# Reshaping a minibinder against a catfish fatty-acid binding protein

A lysine on one of the target's loops stands out in this site: the starting binder sets aromatic rings against it and hydrogen-bonds to its backbone. The target is a cytosolic fatty-acid binding domain protein from catfish (Siluroidei). The binder has 76 residues, forming three helices with a long loop between the second and third.

Target sequence: MEAFIGTWKLIESEGFNNFLRETGAGEEVIAVLSAIKPVVTISQEDEIVNLTVQSSTGIEETSFTLGKEFHVEKKDGRHCKVVVDVTEDQLIQVEKWDSKEAISVIEVKDEKLIKTTTFKDVKAVQTFQRV

Starting binder: SDFDRFNELAKEAKENADYFTEEEREELIYLILKLVGYYPGYGPFGGKGSKEEFRELLRRLKELVERVKRRRRRAQ

Modelled complex:
Amino acid sequence: MEAFIGTWKLIESEGFNNFLRETGAGEEVIAVLSAIKPVVTISQEDEIVNLTVQSSTGIEETSFTLGKEFHVEKKDGRHCKVVVDVTEDQLIQVEKWDSKEAISVIEVKDEKLIKTTTFKDVKAVQTFQRV
Amino acid sequence: SDFDRFNELAKEAKENADYFTEEEREELIYLILKLVGYYPGYGPFGGKGSKEEFRELLRRLKELVERVKRRRRRAQ
Repeated sequence: MEAFIGTWKLIESEGFNNFLRETGAGEEVIAVLSAIKPVVTISQEDEIVNLTVQSSTGIEETSFTLGKEFHVEKKDGRHCKVVVDVTEDQLIQVEKWDSKEAISVIEVKDEKLIKTTTFKDVKAVQTFQRV
Repeated sequence: SDFDRFNELAKEAKENADYFTEEEREELIYLILKLVGYYPGYGPFGGKGSKEEFRELLRRLKELVERVKRRRRRAQ
């Protein structure tokens, strides 16, 4: 868990437009979303992980316990169930809603945080730089 | 769905881009950014908050796009 603590800025994305398209975003919305470069802060106090995401869309804060399911109410009325757990050197995030599932594998290598998200059979790879 | 309505309005705004005033373009950018921050299913980003707030932003976007479309019709 220690390797993931810090502040990380998105510097590179691959496959992200196709991923967004599969989730139902129209091309005009995709163009806006793909241009956003968020800054993510990961911190931990005891068992509680704090995640802060800052971007031109605003600031979102989420707290959770590793290995315990938590719920996120989205503004479009969706109820998302999320589990984030740590294995040897990876964070694994599983997000579920409406019989759909997105799985993210998160690794830190050479001061970069690499997030690979799979939804259906489409992958997105996002690379963040420690700041 | 409200999300499908957002996709449609964003497309309509693009299709009528030449008929926005400078102030309307600034409002469009603001509304689009606020609405995409609510986009569902996107990793650690995403759309926490009030369904009512999303619908209000969507209502404002719809009114803006309809105003611009009326201007376009008058220019033709």

Nothing here was measured in an experiment; all structures and binding effects are computed predictions. Each candidate adds substitutions to the incumbent, the best binder so far, and is compared with it.

## F3Y and G46N

Binder Phe3, in the first helix, rests on target Ala25, while loop residue Gly46 grazes target Glu60 and Lys74. Changed to tyrosine and asparagine, they give a candidate that scores below the incumbent. Tyr3 only brushes target Asp76, and Asn46 only target Lys74. Losing the Ala25 packing may outweigh contacts gained elsewhere.

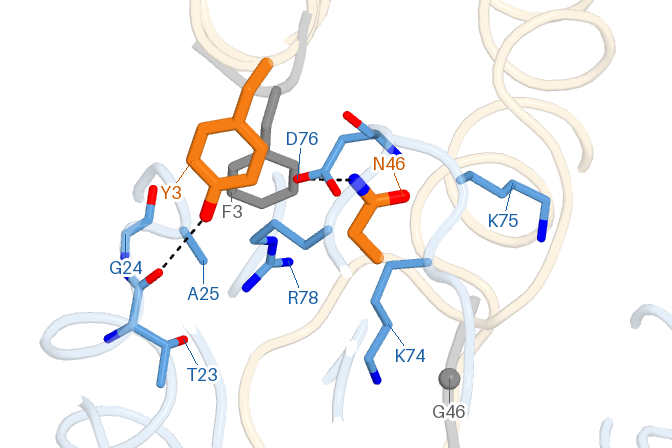
F3Y and G46N near target Ala25, Lys74 and Asp76, with old side chains gray, new ones orange and target residues blue. Only one of the repeated predictions is pictured each time, with dashes for its possible hydrogen bonds; the discussion ignores those that don't recur across predictions.

## K11N and G37Y

Binder Lys11 lies against target Glu28, and Gly37 in the long loop lightly touches target Thr57. This pair of substitutions is expected to hurt greatly. The candidate cannot be placed reliably on the target, so no contacts explain the result.

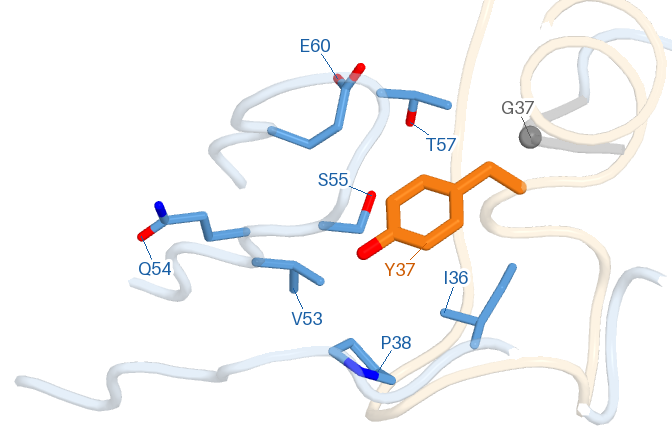
G37Y with target Ile36, Pro38, Thr57 and Glu60.

## F3D, F6R and G49S

Binder Phe3 and Phe6 cover target Ala25 and Val29, respectively, and Gly49 skims target Glu73 through Lys75. The triple substitution is inferior by the score. Asp3 forms salt bridges with target Lys74 and Arg78 but approaches the like-charged Asp76. Ser49 meets target Lys75, and Arg6 scarcely reaches Val29. The binder shifts and its Asn7 loses hydrogen bonds to the target backbone, a cost the salt bridges apparently cannot repay.

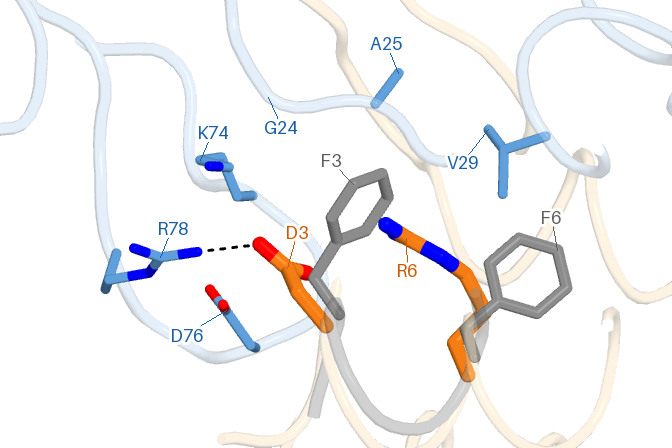
F3D and F6R with target Ala25, Val29, Lys74, Asp76 and Arg78.

## F6H, Y38R and F54I

Here the binder's aromatic residues change together: Phe6, which contacts target Val29, and Tyr38 and Phe54, which both lean on target Lys75. The candidate scores far below the incumbent and has no dependable bound arrangement. Lost ring packing is a plausible cause, though no single substitution can be blamed.

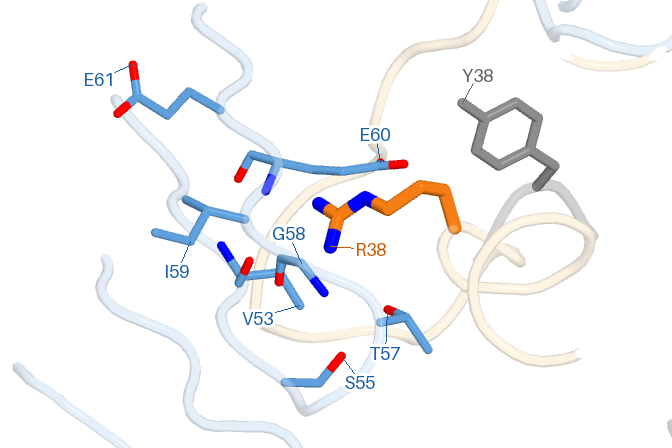
Y38R, overlaid on the earlier design's pose, near target Val53, Thr57 and Glu60.

## F45I and E53R

Binder Phe45, in the loop, makes glancing contact with target Val53 and Glu60, as third-helix Glu53 does with target Lys75. Together the substitutions are expected to hurt. Ile45 nestles among target Leu51, Thr62, Phe64 and Phe70, while Arg53 finds no lasting partner. Binder Gly47 and Lys48 lose hydrogen bonds to the target backbone, which may outweigh the added hydrophobic packing.

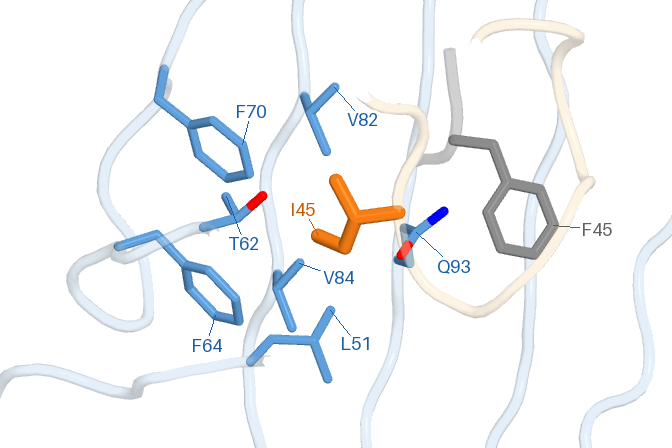
F45I with target Leu51, Thr62, Phe64 and Phe70, the old binder overlaid on the new pose.

## F6W and G49Y

Both positions grow: binder Phe6 sits on target Val29, and Gly49 passes close to target Glu73 through Lys75. By the score, the result is far inferior, and its position on the target is uncertain. Either larger ring could crowd the interface.

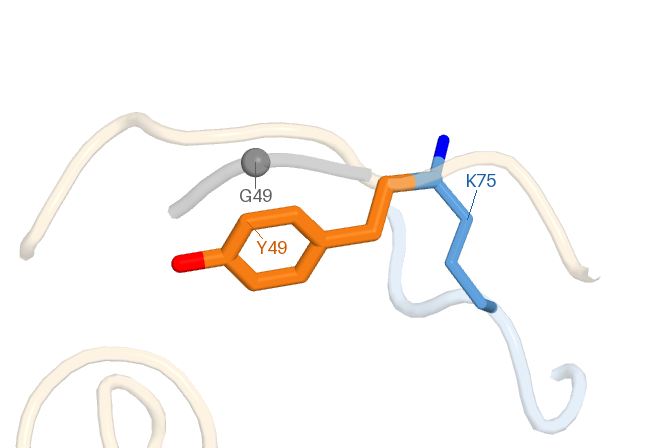
G49Y beside target Lys75.

## G37R and Y38L

In the binder's loop, Gly37 grazes target Thr57 and Tyr38 presses on target Lys75. With arginine and leucine there, the candidate scores far below the incumbent. No trustworthy complex emerges, so a long side chain at 37 and a missing ring at 38 both remain possible causes. The starting design is still the incumbent.

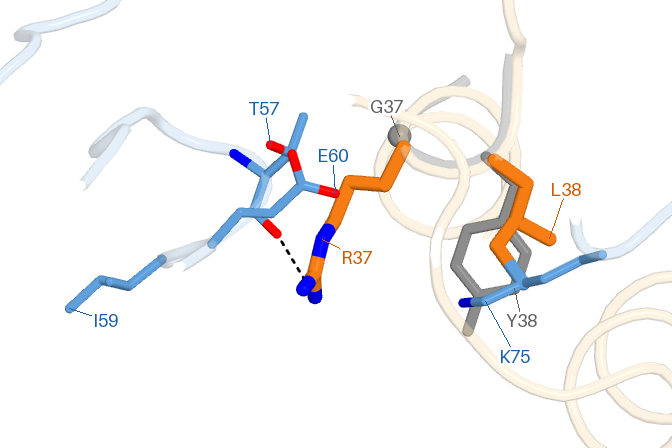
Y38L and G37R with target Thr57, Ile59, Glu60 and Lys75.

## G41F and F45R

Binder Gly41 just reaches target Phe19, and Phe45 sits loosely by target Val53 and Glu60. This candidate is superior by the score and becomes the incumbent.

In a shifted pose, Phe41 packs against target Val40, Leu51, Ile106 and Lys115, and its backbone hydrogen-bonds to that lysine. Arg45 lies on target Thr23, forms a salt bridge with Asp76 and bonds through its backbone to Arg78, despite their like charges. A ring suits the largely hydrophobic strand residues and arginine suits the acid, so either or both may contribute.

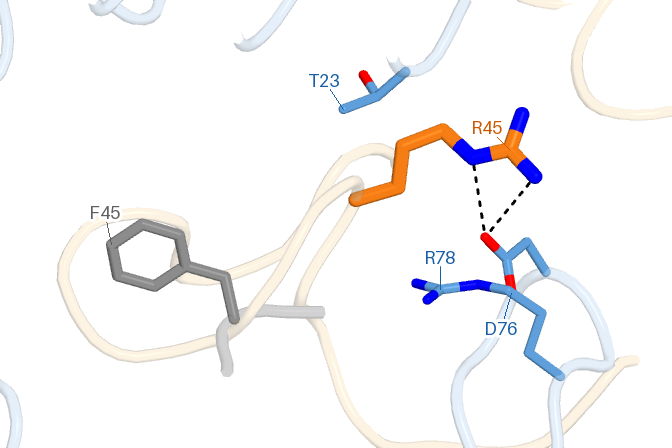
F45R with target Thr23, Asp76 and Arg78, the old binder overlaid on the new pose.

## K11H, G37M and K48Q

Binder Lys11 contacts target Glu28, and Gly37 now has no steady partner. Binder Lys48 rests on target Val72 and makes hydrogen bonds with Glu61 and Lys75. These substitutions are expected to hurt severely. His11 hydrogen-bonds to Glu28, but Met37 engages nothing consistently and Gln48 keeps only the Val72 contact. The pose moves, perhaps because the loop has lost polar anchors.

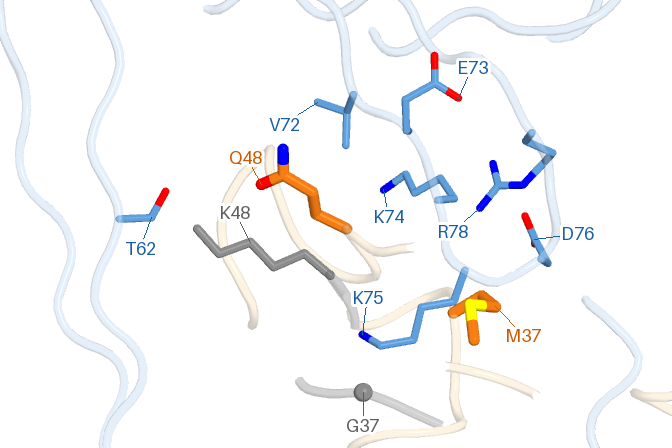
K48Q and G37M with target Val72, Lys75 and Arg78.

## K14F and Y38W

Binder Lys14, in the first helix, lies along target Glu28, while Tyr38 now only brushes target Glu60. The candidate scores above the incumbent, and both substitutions are carried forward.

Phe14 keeps the Glu28 contact and adds target Val32. Trp38 settles among target Leu10, Phe16, Leu33, Pro38 and Val53. Burial of more nonpolar surface is the likely benefit, although the share due to each ring is unknown.

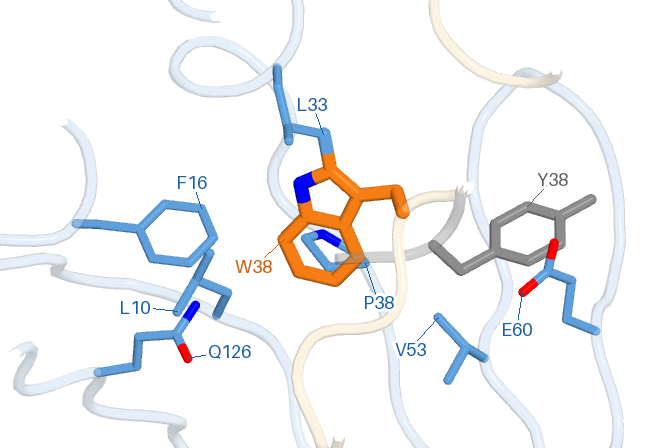
Y38W with target Leu10, Phe16, Leu33, Pro38 and Val53.

## W38Y, F41G and R45L

Binder Trp38 occupies that hydrophobic cluster, Phe41 contacts target Leu51 and Ile106, and Arg45 pairs with target Asp76. Restoring the first two to their starting residues and putting leucine at 45 is far inferior by the score. The binder shifts: Tyr38 has no stable contact, Gly41 hardly meets target Phe19, and Leu45 lies on target Thr62. The combined loss of aromatic packing and a salt bridge probably accounts for the drop.

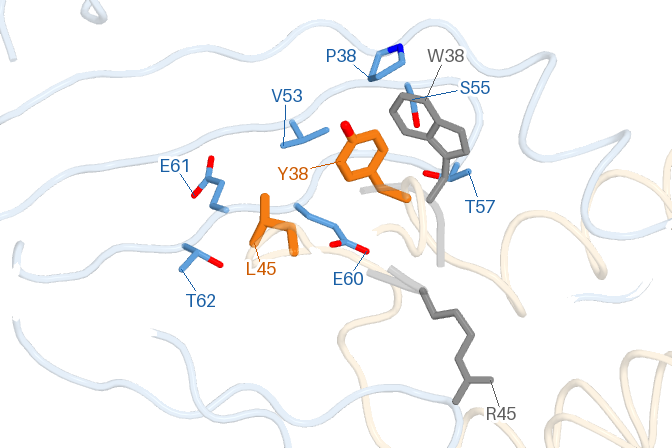
R45L and W38Y with target Pro38, Val53 and Thr62, the old binder overlaid on the new pose.

## N7T and F41M

Binder Asn7 hydrogen-bonds to the backbone of target Gly24 and Gly26, and Phe41 sits against target Leu51 and Ile106. The candidate scores far below the incumbent and yields no reliable placement. Threonine may be too short to reproduce the amide's bonds, or methionine may replace the ring poorly.

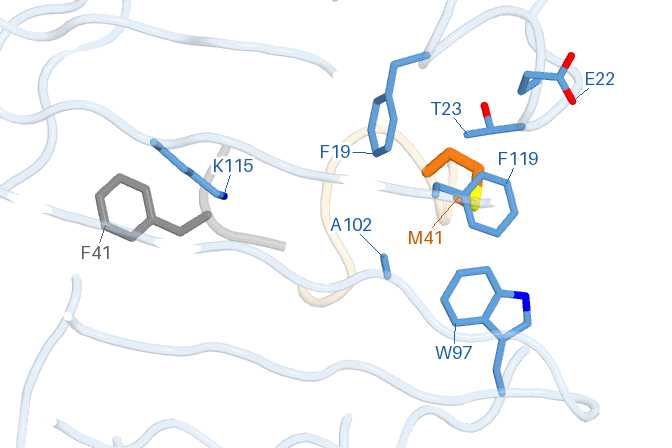
F41M, overlaid on the earlier design's pose, with target Phe19, Trp97, Lys115 and Phe119.

## N16S and G43N

Binder Asn16 has no regular contact with the target, while the backbone of Gly43 hydrogen-bonds to target Glu95. The candidate scores about level with the incumbent, which stays. Ser16 remains unengaged, and Asn43 merely skims target Glu95, Ser104 and Thr117, so neither seems to add much in this pose.

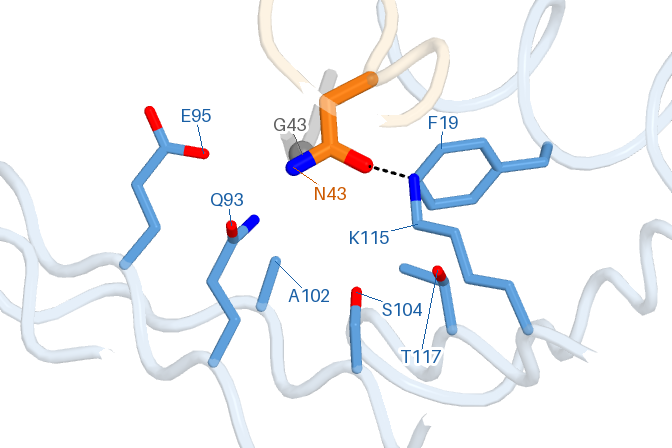
G43N with target Glu95, Ser104 and Thr117.

## N7F and G49W

Both binder residues hydrogen-bond to the target's backbone, Asn7 at Gly24 and Gly26, and Gly49 at Glu73. Large rings at these positions are expected to hurt badly. The complex cannot be modelled with confidence, but phenylalanine lacks asparagine's bonding groups, and tryptophan might obstruct a close approach between backbones.

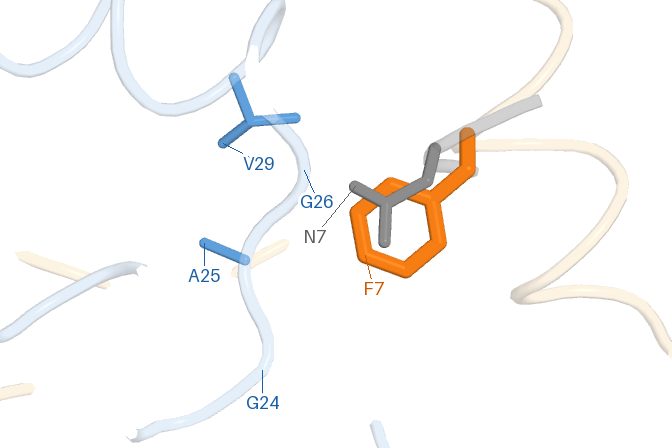
N7F with target Gly24, Ala25, Gly26 and Val29.

## N16S, G37P and G43N

Binder Asn16 and Gly37 both lack steady target contacts, and Gly43 bonds through its backbone to target Glu95. This combination is expected to help, and it becomes the incumbent.

Pro37 packs against target Asp76, with a backbone hydrogen bond to Arg78. The pose shifts, Asn43 bonds to target Glu60, and binder Trp38 gains target Phe19; Ser16 stays free. Because N16S and G43N alone made little difference, G37P accounts for the gain in this background. Tyrosine, arginine and methionine at 37 all appeared in much poorer candidates, suggesting that proline acts by restricting the loop's shape, which bulk alone would not do.

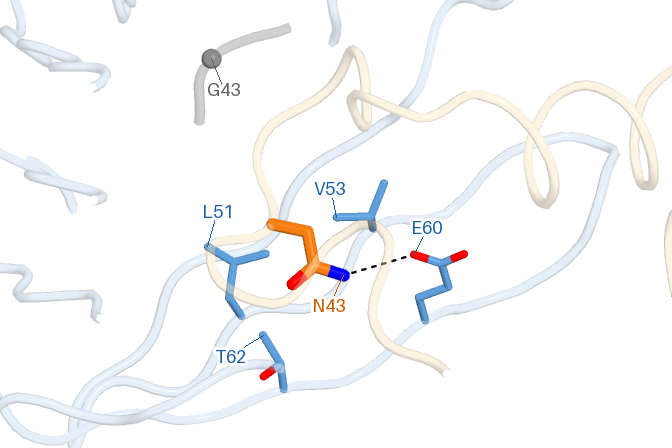
G43N with target Leu51, Val53, Glu60 and Thr62, the old binder overlaid on the new pose.

## P44A and F54Y

Binder Pro44 fits against target Phe64, Val84 and Gln93, and Phe54 rests on target Lys75. The resulting candidate is far inferior by the score. Tyr54 preserves the lysine contact, but Ala44 disengages, the pose changes and binder Asn43 loses its bond to target Glu60. This points toward the loss of proline's packing and stiffness, though the two substitutions are not tested separately.

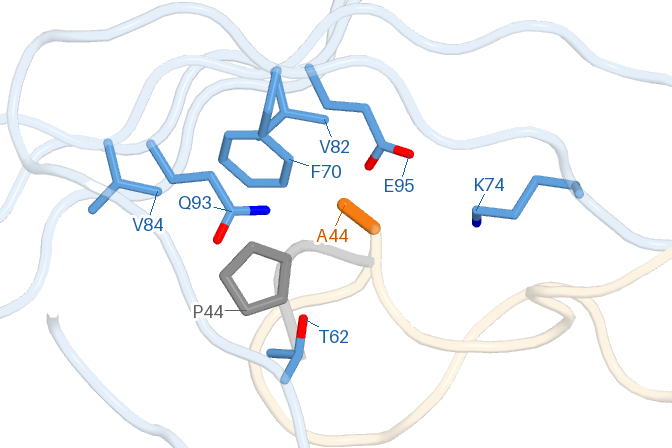
P44A with target Phe70, Val82, Val84 and Gln93.

## N43F and K48L

Binder Asn43 hydrogen-bonds to target Glu60, while Lys48 lies on target Val72 and bonds through its backbone to Lys75. Making both hydrophobic gives a candidate that scores below the incumbent. Leu48 retains those contacts, and Phe43 reaches target Val40, Leu51, Ile106 and Lys115. However, the bond from position 43 to Glu60 disappears, as does one between binder Gly49 and target Lys75. These losses may matter, but the contacts give no clear explanation.

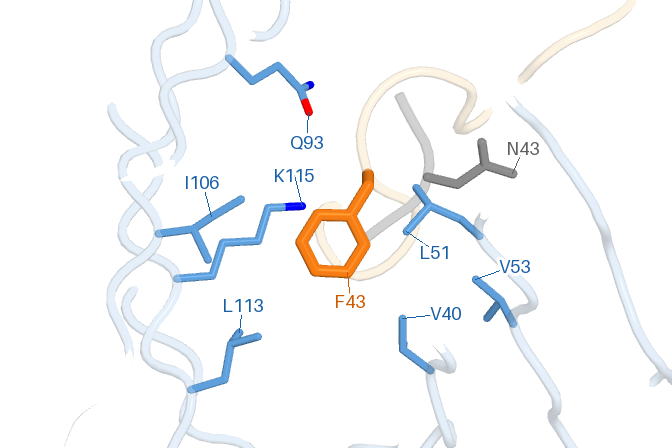
N43F with target Val40, Leu51, Ile106 and Lys115.

## I32M, W38Y and P44W

Binder Ile32, in the second helix, covers target Val29, Val32 and Leu33. Binder Trp38 now lies among target residues including Phe19, Trp97 and Phe119, and Pro44 meets target Phe64, Val84 and Gln93. The substitutions are expected to hurt. In a shifted pose, Trp44 finds a broad patch including target Leu51, Ile106 and Phe128, but Met32 loses Leu33 and Tyr38 leaves the aromatic cluster for target Lys75. The new packing apparently fails to compensate.

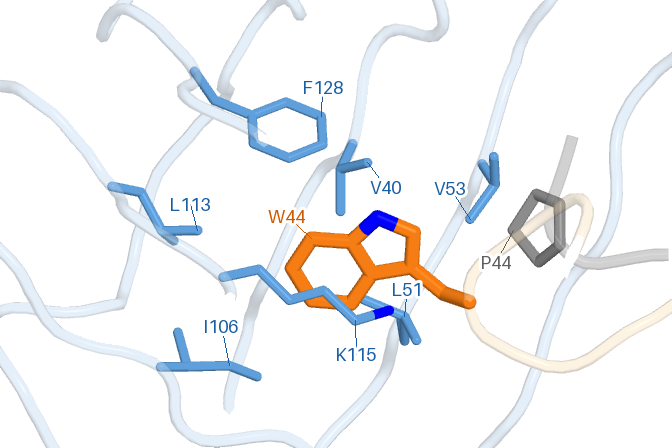
P44W with target Val40, Leu51, Ile106 and Phe128, the old binder overlaid on the new pose.

## The design with K14F, N16S, G37P, Y38W, G41F, G43N and F45R

The best design carries these substitutions, scores far above the start and has a confidently predicted interface.

Final binder: SDFDRFNELAKEAFESADYFTEEEREELIYLILKLVPWYPFYNPRGGKGSKEEFRELLRRLKELVERVKRRRRRAQ

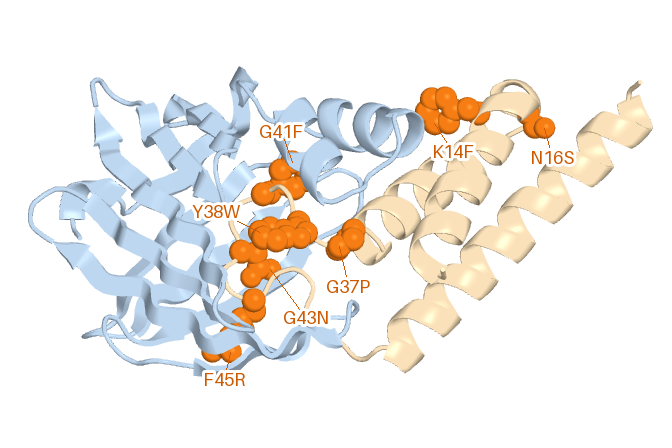
The whole final complex, with the target pale blue, the binder pale orange and side chains that differ from the start as orange spheres.

The predictions favor a binder whose helices cover the target's helical region while its loop packs along the strands. On the helices, they favor a hydrogen-bonding amide at binder position 7 for the backbone of target Gly24 and Gly26. Hydrophobic side chains at 6, 14 and 32 suit target Val29, Val32 and Leu33.

In the binder's loop, they favor prolines at 37 and 44 with large rings between them. Trp38 meets target Phe19, Trp97 and Phe119; Phe41 ends up on target Leu10, Ile36 and Pro38; and Tyr42 covers target Leu51 and Ile106. Polar Asn43 and Arg45 bond to target Glu60 and Thr62, respectively. Binder Gly47 and Gly49 pair with the backbone of target Lys75, against which binder Phe54 packs.

The predictions disfavor candidates with long or bulky side chains at 37, rings at 49, smaller residues at 38 or 41, or replacements for Phe6 or Asn7, although each of these changes was tried alongside others. Added hydrophobic contact is not enough by itself, and it tends to score poorly when it displaces established packing or backbone hydrogen bonds.